Mutational analysis of a minibinder against PhnG

The target was PhnG, a phosphonate C-P lyase system protein from Micrococcales.

Target sequence: MSSTDAIAERQQWMAVLALAEVSELSAAWEAWEEKPQVERIRGPESGIVMVRGRIGSGGDRFNLGEATVVRASVRLSGGPLNEDAFGHSYVLGSNPDHAWYSAVFDGMLATTQLREKVQQAVIRPLQHAHELREAAALADAQSTKVDFLTFAREN

Starting binder: QEEEEEEEAELDGVPFGPPSPPFVKFLIERIVPPKLLKMLSEVEIEFYGPDGKLRARVRIKLQ

A model of the two together, with the target as the first chain:
């Protein structure tokens, strides 16, 4: 596996973790057998992300928006691990647990000992659950639009 | 002696750096209206900690 493939794989699971519901992450962690020990290295800590943009090649950047994020870094050791592993997270909002769980699973996924197990037992189900939520949200939006148009025509 | 591991952790592996590209994409799409995004040549994302200091910066060229 090339280093580009490994980077892309990590970017994908970090996104899945960031977009998951905290209750899903909590349940996955609680159900996990043979947990490694977790030590906080930094955070969870809240911060502000600021987004700026530029049009063309000249001029100053202008503000587009801002959001609260939480980030965390953890060290994993012991349990099933042969060596220490490190995990990191950035998540939108102000929920420190979301950042903590995301960092923990990121660290587990960084290890060859746990990567495939976490991918199959945690990441794939979370990705699927997210896709179902997106599909349901789209269907609800379309249903509401149709109902409104139908009501307006029947008046 | 409160944060020796954090200093070493910043030197090991993936330290407190810029957010991941997939998170960056999600953030941009949440904050930036699609029509405006098409007009941009560049997006900059900066993370500021609770002390108000800049912790990370990412710049993304568009088009």
């Amino acid at each position: 596996m090339s280093s580009t493939d490994a980077i892309a794989e990590r970017q994908q699971w970090m996104a899945v973790l960031a977009l998951a519901e905290v209750s899903e992450l909590s349940a996955a962690w609680e159900a996990w057998e043979e947990k490694p020990q977790v030590e906080r290295i930094r955070g969870p800590e809240s911060g502000i992300v600021m987004v700026r943009g530029r049009i063309g090649s000249g001029g100053d950047r202008f503000n587009l928006g801002e959001a609260t994020v939480v980030r965390a870094s953890v060290r994993l050791s012991g349990g099933p691990l042969n060596e220490d592993a490190f995990g990191h997270s950035y998540v939108l909002g102000s929920n420190p647990d979301h950042a903590w769980y995301s960092a923990v699973f990121d660290g587990m996924l960084a290890t060859t000992q746990l990567r495939e197990k976490v991918q199959q037992a945690v990441i794939r189900p979370l990705q699927h659950a997210h896709e179902l939520r997106e599909a349901a949200a789209l269907a609800d939006a379309q249903s509401t639009k149709v109902d409104f148009l139908t009501f307006a025509r029947e008046n | 002696q409160e944060e020796e591991e954090e200093e070493e952790a910043e030197l090991d592996g993936v330290p407190f750096g810029p957010p991941s590209p997939p998170f960056v994409k999600f953030l941009i799409e949440r904050i930036v209206p699609p029509k405006l995004l098409k007009m941009l040549s560049e997006v900059e994302i900066e993370f500021y900690g609770p002390d108000g200091k800049l912790r990370a910066r990412v710049r993304i060229k568009l088009q």

All structures and binding effects described here were predicted by computation, not measured in a laboratory.

The first variant carried tyrosine in place of Phe47, a residue of the binder's second strand that touched target Val69 and Tyr90. Modeling suggested that the binder gained affinity, and it became the parent. Tyr47 kept both contacts, added target Gly47, Val49 and Arg71, and hydrogen-bonded to target Glu45. The hydroxyl probably anchored the ring without sacrificing packing.

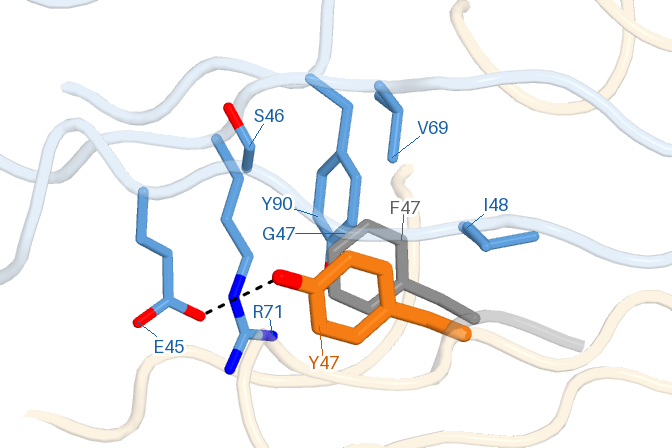
Tyrosine (orange) in place of Phe47 (gray), with target Glu45, Val69, Arg71 and Tyr90 in blue. These views use one predicted model apiece and draw its polar contacts as dashes; the discussion ignores those that don't recur across predictions.

Alanine, tyrosine, aspartate and lysine replaced Val14, Phe26, Glu42 and Tyr47, which lay by target Ile41, Leu19, Arg54 and Tyr90, respectively. These mutations rendered the binder less potent in the prediction. Asp42 kept its salt bridges, but Lys47 contacted only target Tyr90, suggesting a cost from lost ring packing.

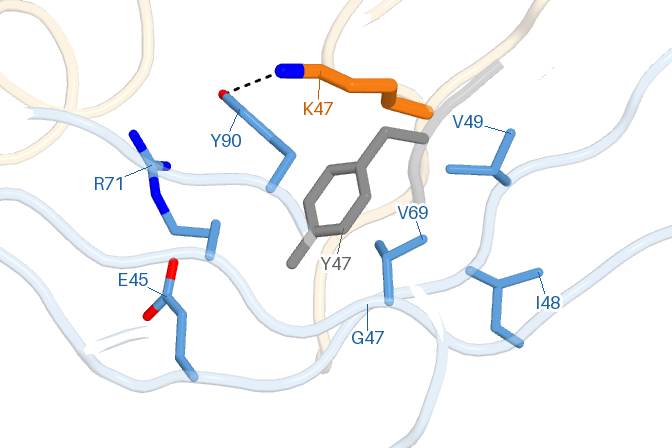
Lysine in place of Tyr47, near target Glu45, Arg71 and Tyr90.

Glutamate, glutamine and arginine replaced Pro19, Ser20 and Phe26, which touched target Tyr90, Met14 and Leu19, respectively, and leucine replaced the noncontacting Ile28. Where these mutations were made, predicted affinity climbed, giving a new parent. Glu19 and Gln20 formed backbone hydrogen bonds to target Gln11, and binder Asp12 paired with target Arg71. The loop may have settled better, although no mutation was isolated.

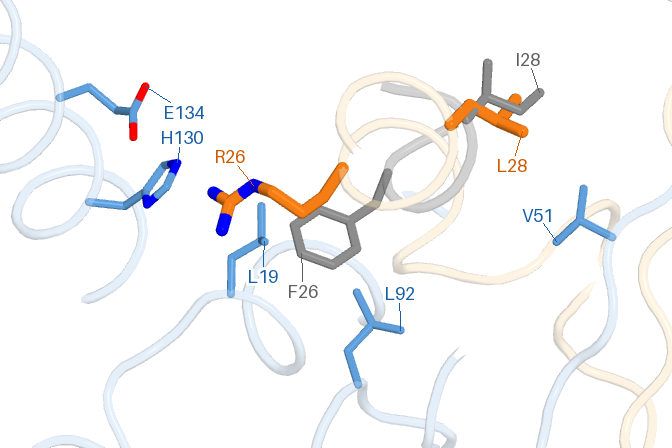
Arginine and leucine in place of Phe26 and Ile28, near target Leu19, Val51 and Leu92.

Isoleucine in place of Glu8, a loop residue without steady target contact, was checked in silico and looked like a downgrade. Ile8 was equally unengaged, but binder Pro18 and Glu19 lost target Ile7, suggesting an indirect effect on the loop.

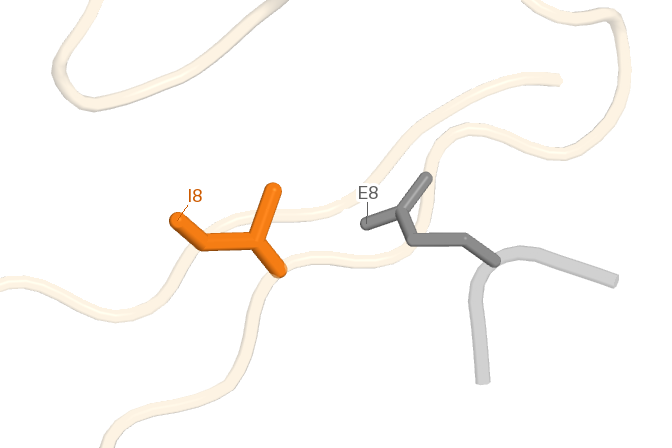
Isoleucine in place of Glu8, with no target residue nearby.

Isoleucine was placed at Pro21, a first-helix residue that grazed target Gln11. With it present, the binder's modeled hold stayed about the same, and the parent was kept. Ile21 reached target Phe151, a gain perhaps offset by binder Pro18 losing target Arg10 and Gln11.

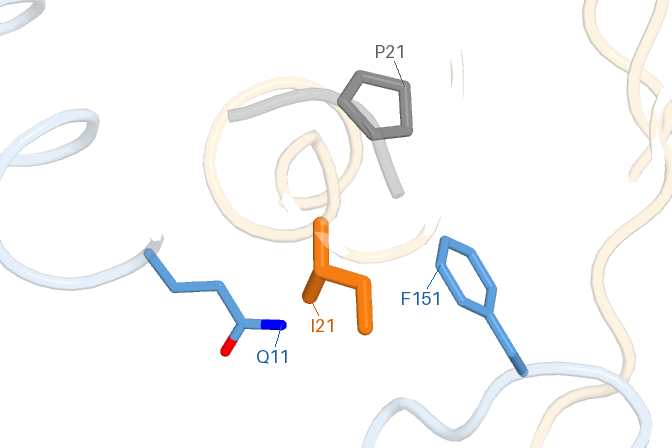
Isoleucine in place of Pro21, near target Gln11 and Phe151.

Proline replaced Val14, which touched target Arg42, His88 and Tyr90; leucine and valine replaced Gln20 and Pro21, both by target Gln11; and valine replaced Ile31, against target Val51 and Gly65. This variant was predicted to rank alongside the parent, which was retained. Pro14 kept the backbone hydrogen bond to target Tyr90 and Val31 packed as before, which may explain the tolerance.

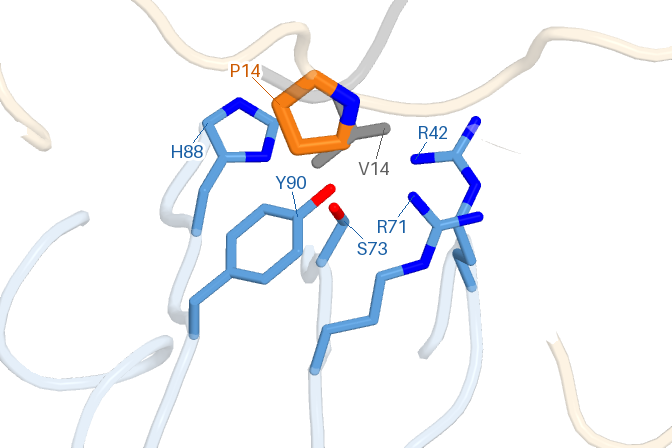
Proline in place of Val14, near target Arg42, His88 and Tyr90.

Phenylalanine replaced Leu40, which touched target Gly53 and Phe62, while threonine and glutamate replaced Tyr47 and Ala56, both beside target Tyr90. Modeling suggested a large loss of affinity. Phe40 broadened its contacts, but Thr47 reached only target Tyr90 and was probably too small to fill the ring's site.

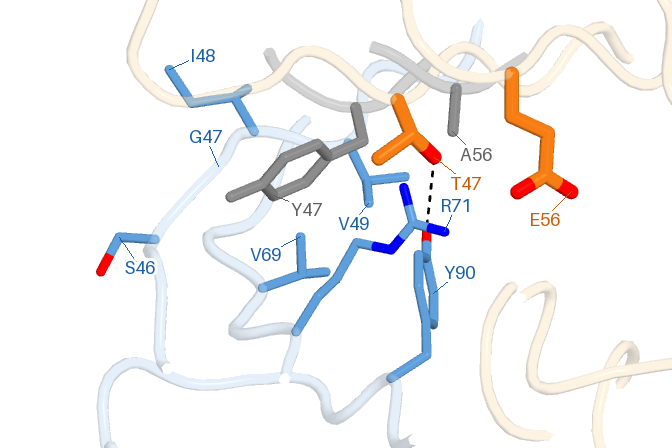
Threonine and glutamate in place of Tyr47 and Ala56, near target Val69, Arg71 and Tyr90.

Tryptophan, methionine and phenylalanine replaced Phe16, Glu42 and Pro50, whose respective target partners included Val49, Arg54 and Glu45, and aspartate replaced the noncontacting Glu29. The set rendered the binder less potent in the model. Met42 touched target Arg54 and Arg61 without salt bridges, and Trp16 lost target Val49; either change could have contributed.

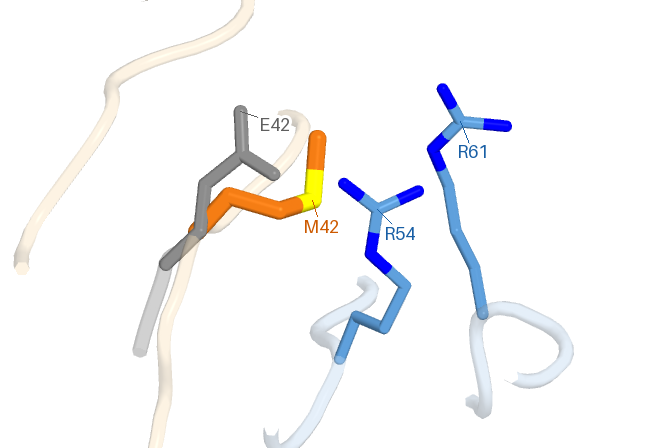
Methionine in place of Glu42, near target Arg54 and Arg61.

Alanine, glutamate and asparagine replaced Val14, Gln20 and Val43, which respectively lay against target His88, bonded to target Gln11 and grazed target Leu64. Where these were introduced, computed affinity fell sharply. Ala14 retained only target Tyr90, and Glu20 had no steady partner. A loosened loop, or a polar residue unsettling the strand, may have been responsible.

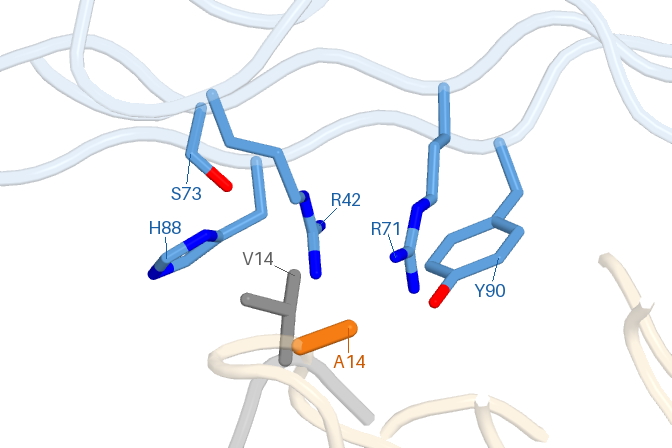
Alanine in place of Val14, near target Arg42, His88 and Tyr90.

Tyrosine and isoleucine replaced Phe16 and Tyr47, both against target Val49 and Tyr90, and lysine replaced Glu44, which paired with target Arg52 and Arg61. Checked in silico, this looked like a major downgrade. Lys44 faced those arginines with a like charge, while Tyr16 and Ile47 shed contacts, so repulsion probably compounded poorer packing.

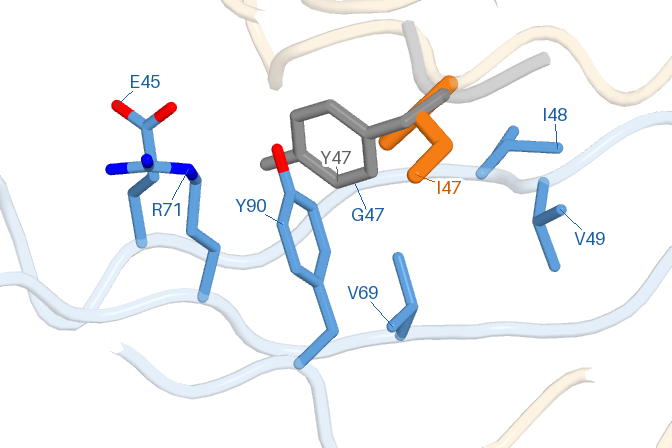
Isoleucine in place of Tyr47, near target Val49, Val69 and Tyr90.

Valine and tyrosine replaced Phe16 and Phe23, both against target Tyr90, while alanine and isoleucine replaced Met39 and Glu42, partners of target Ile55 and Arg54. With these present, the predicted hold loosened greatly. Tyr23 kept target Leu92 but lost Val69, Tyr90 and Val91, perhaps because a hydroxyl suited that hydrophobic patch poorly. Binder Ile42 also lacked salt bridges.

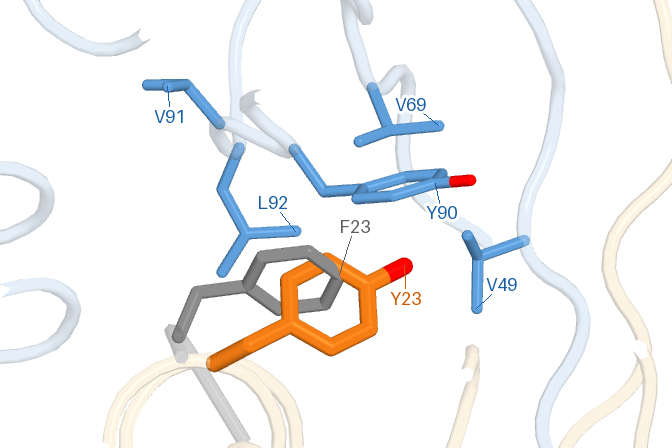
Tyrosine in place of Phe23, near target Val69, Tyr90 and Leu92.

Proline, tyrosine and arginine replaced Gly17, Leu36 and Glu46, which respectively grazed target Met14, touched target Phe62 and paired with target Arg52. The binder was predicted to rank below the parent. Pro17 rested on target Met14, but Tyr36 disengaged, and Arg46 probably turned attraction to target Arg52 into repulsion.

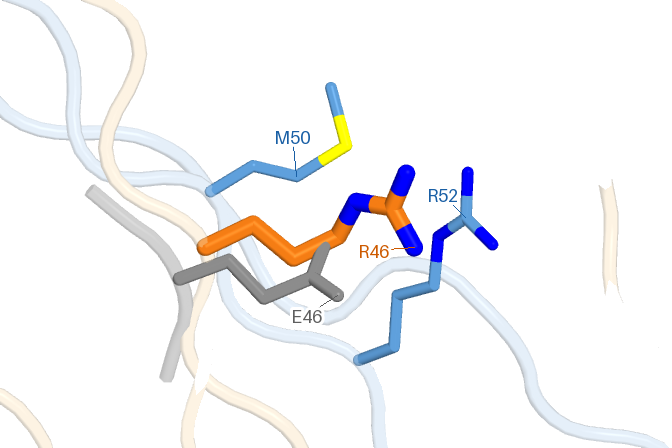
Arginine in place of Glu46, near target Met50 and Arg52.

Aspartate replaced the noncontacting Gly13, isoleucine replaced Pro21 near target Gln11, and valine replaced Ile31 against target Val51 and Gly65. Modeling suggested a gain in affinity, and this variant became the parent. Ile21 and Val31 kept the old contacts, Asp13 brushed target Arg42, and binder Val14 and Pro15 gained target Arg71 and His88. A more acidic loop may have suited this basic surface, but Asp13 was never tested alone.

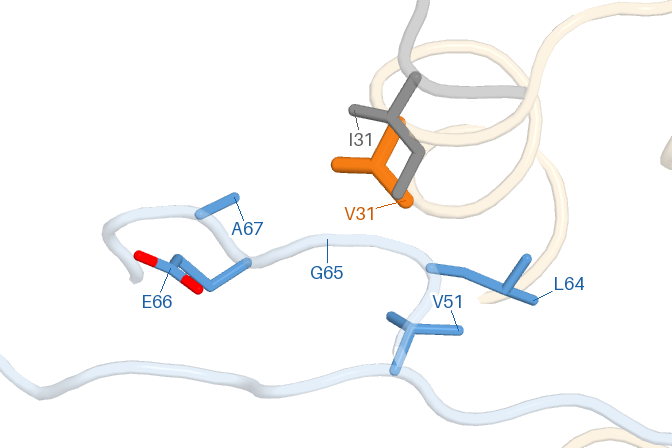
Valine in place of Ile31, near target Val51 and Gly65.

Aspartate in place of Glu46, the strand residue paired with target Arg52, rendered the binder neither more nor less potent in the model and was not carried forward. The salt bridge and the backbone bond to target Met50 persisted, suggesting that charge mattered more than length.

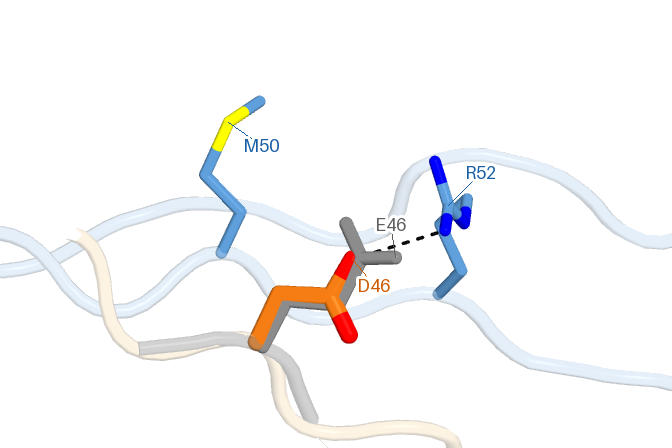
Aspartate in place of Glu46, near target Met50 and Arg52.

Arginine and leucine replaced Glu44 and Glu46, both paired with target Arg52, and phenylalanine replaced Tyr47, which hydrogen-bonded to target Glu45. Where these mutations were made, predicted affinity dropped steeply. Those polar interactions vanished, and the backbone bonds of Arg44 and Leu46 moved to target Met50 and Ile48, suggesting that the strand had slipped in register.

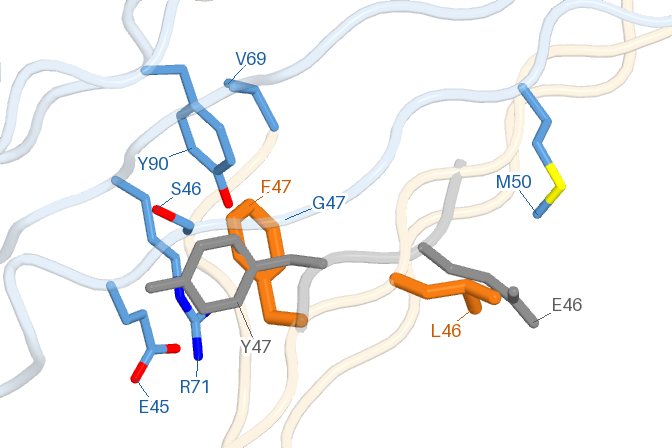
Phenylalanine and leucine in place of Tyr47 and Glu46, near target Glu45, Met50 and Tyr90.

Glutamate, glycine, arginine and alanine replaced Asp12, Ser41, Glu42 and Gly49, which lay by target Arg71, Gly56, Arg54 and Ser46, respectively. In silico, this looked like a downgrade. Glu12 added a salt bridge to target Arg42, but Gly41 and binder Arg42 kept only backbone pairing with target Arg54, a loss that probably outweighed the gain.

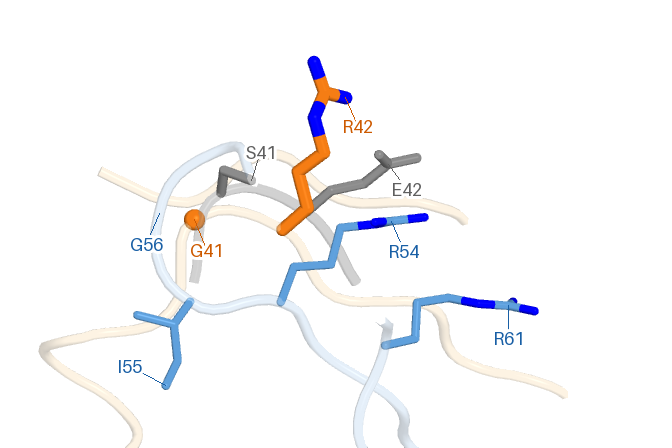
Arginine and glycine in place of Glu42 and Ser41, near target Arg54, Gly56 and Arg61.

Glutamate replaced the noncontacting Ala9, lysine replaced Arg30, which grazed target Leu92, and phenylalanine replaced Tyr48, which lay on target Met50. With these present, the modeled hold was essentially unchanged, and the parent was kept. Lys30 met target Ala67, and Phe48 preserved the tyrosine's contacts, so this hydroxyl appeared dispensable.

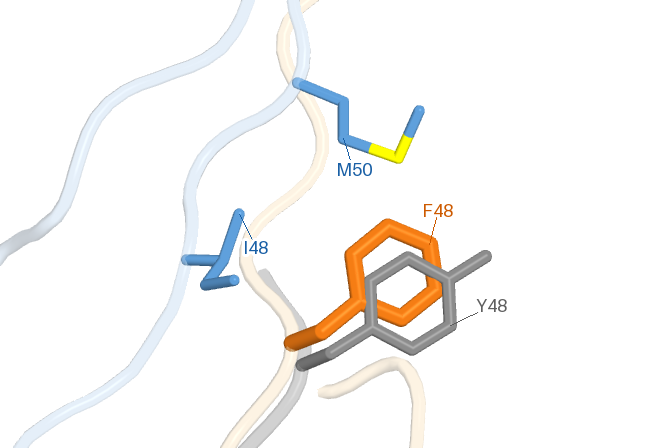
Phenylalanine in place of Tyr48, near target Ile48 and Met50.

Tryptophan replaced Asp12, the partner of target Arg71; isoleucine and leucine replaced Phe16 and Tyr47, both against target Tyr90; and serine replaced Gly49, near target Ser46. The variant was expected to rank below the parent. Trp12 formed no salt bridge, and Leu47 lost target Glu45, Gly47, Val69 and Arg71, both plausible costs.

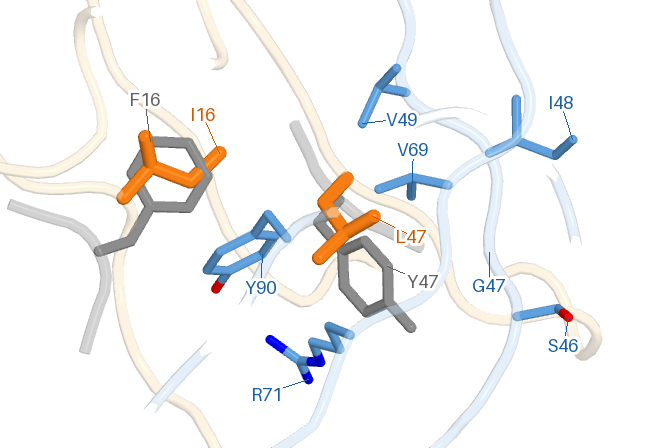
Leucine and isoleucine in place of Tyr47 and Phe16, near target Val49, Arg71 and Tyr90.

Serine and glutamine replaced Asp12 and Glu42, both paired with target arginines, while methionine and threonine replaced Leu28 and Val43, which grazed target Val51 and Arg52. Modeling suggested that the binder lost affinity. Met28 and Thr43 engaged those neighbors more fully and Gln42 hydrogen-bonded to target Arg61, apparently too little to repay the lost salt bridges.

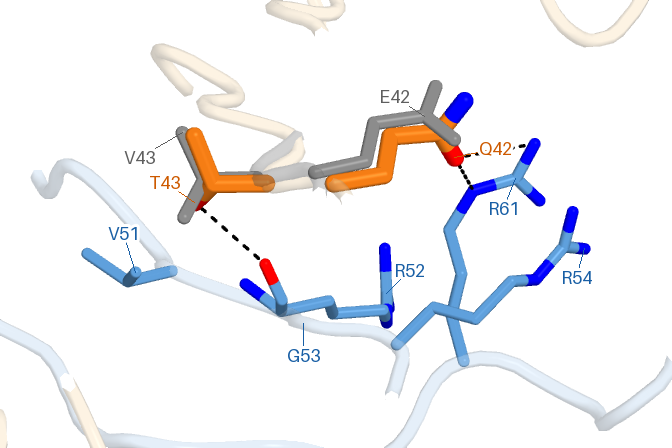
Glutamine and threonine in place of Glu42 and Val43, near target Arg52, Arg54 and Arg61.

The best design, predicted to bind far better than the starting binder, had acquired Asp13, Glu19, Gln20, Ile21, Arg26, Leu28, Val31 and Tyr47.

Final binder: QEEEEEEEAELDDVPFGPEQIPFVKRLLERVVPPKLLKMLSEVEIEYYGPDGKLRARVRIKLQ

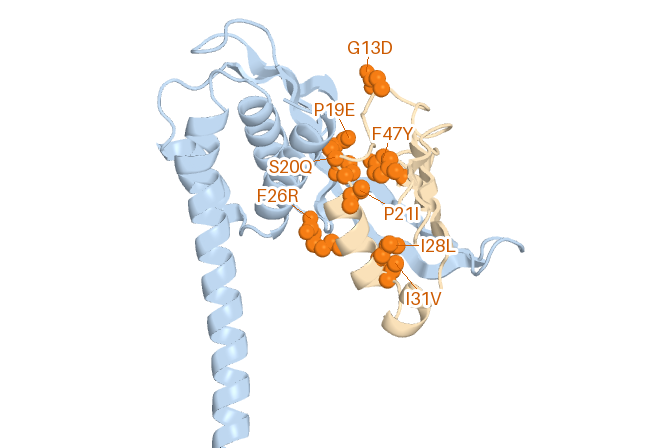
The final complex, with the target pale blue, the binder pale orange and mutated side chains as orange spheres.

Overall, the predictions favored a binder strand, Ser41 to Tyr48, paired along target Ile48 to Arg54, with acidic side chains at binder positions 42, 44 and 46 facing target Arg52, Arg54 and Arg61. Tyrosine at binder position 47, packed against target Val49, Val69 and Tyr90 within reach of Glu45, was the only improvement isolated to one mutation. Binder Phe23, Leu27, Val31, Leu36 and Leu40 supplied hydrophobic packing, while the loop placed Asp12 by target Arg71 and Val14 and Phe16 on target Tyr90.

Aspartate at binder position 46 and phenylalanine at 48 were tolerated. The predictions disfavored variants that replaced Tyr47, neutralized or reversed the strand's acidic residues, removed the charge at position 12, or altered Phe16 or Phe23, although all of that evidence came from combined mutations.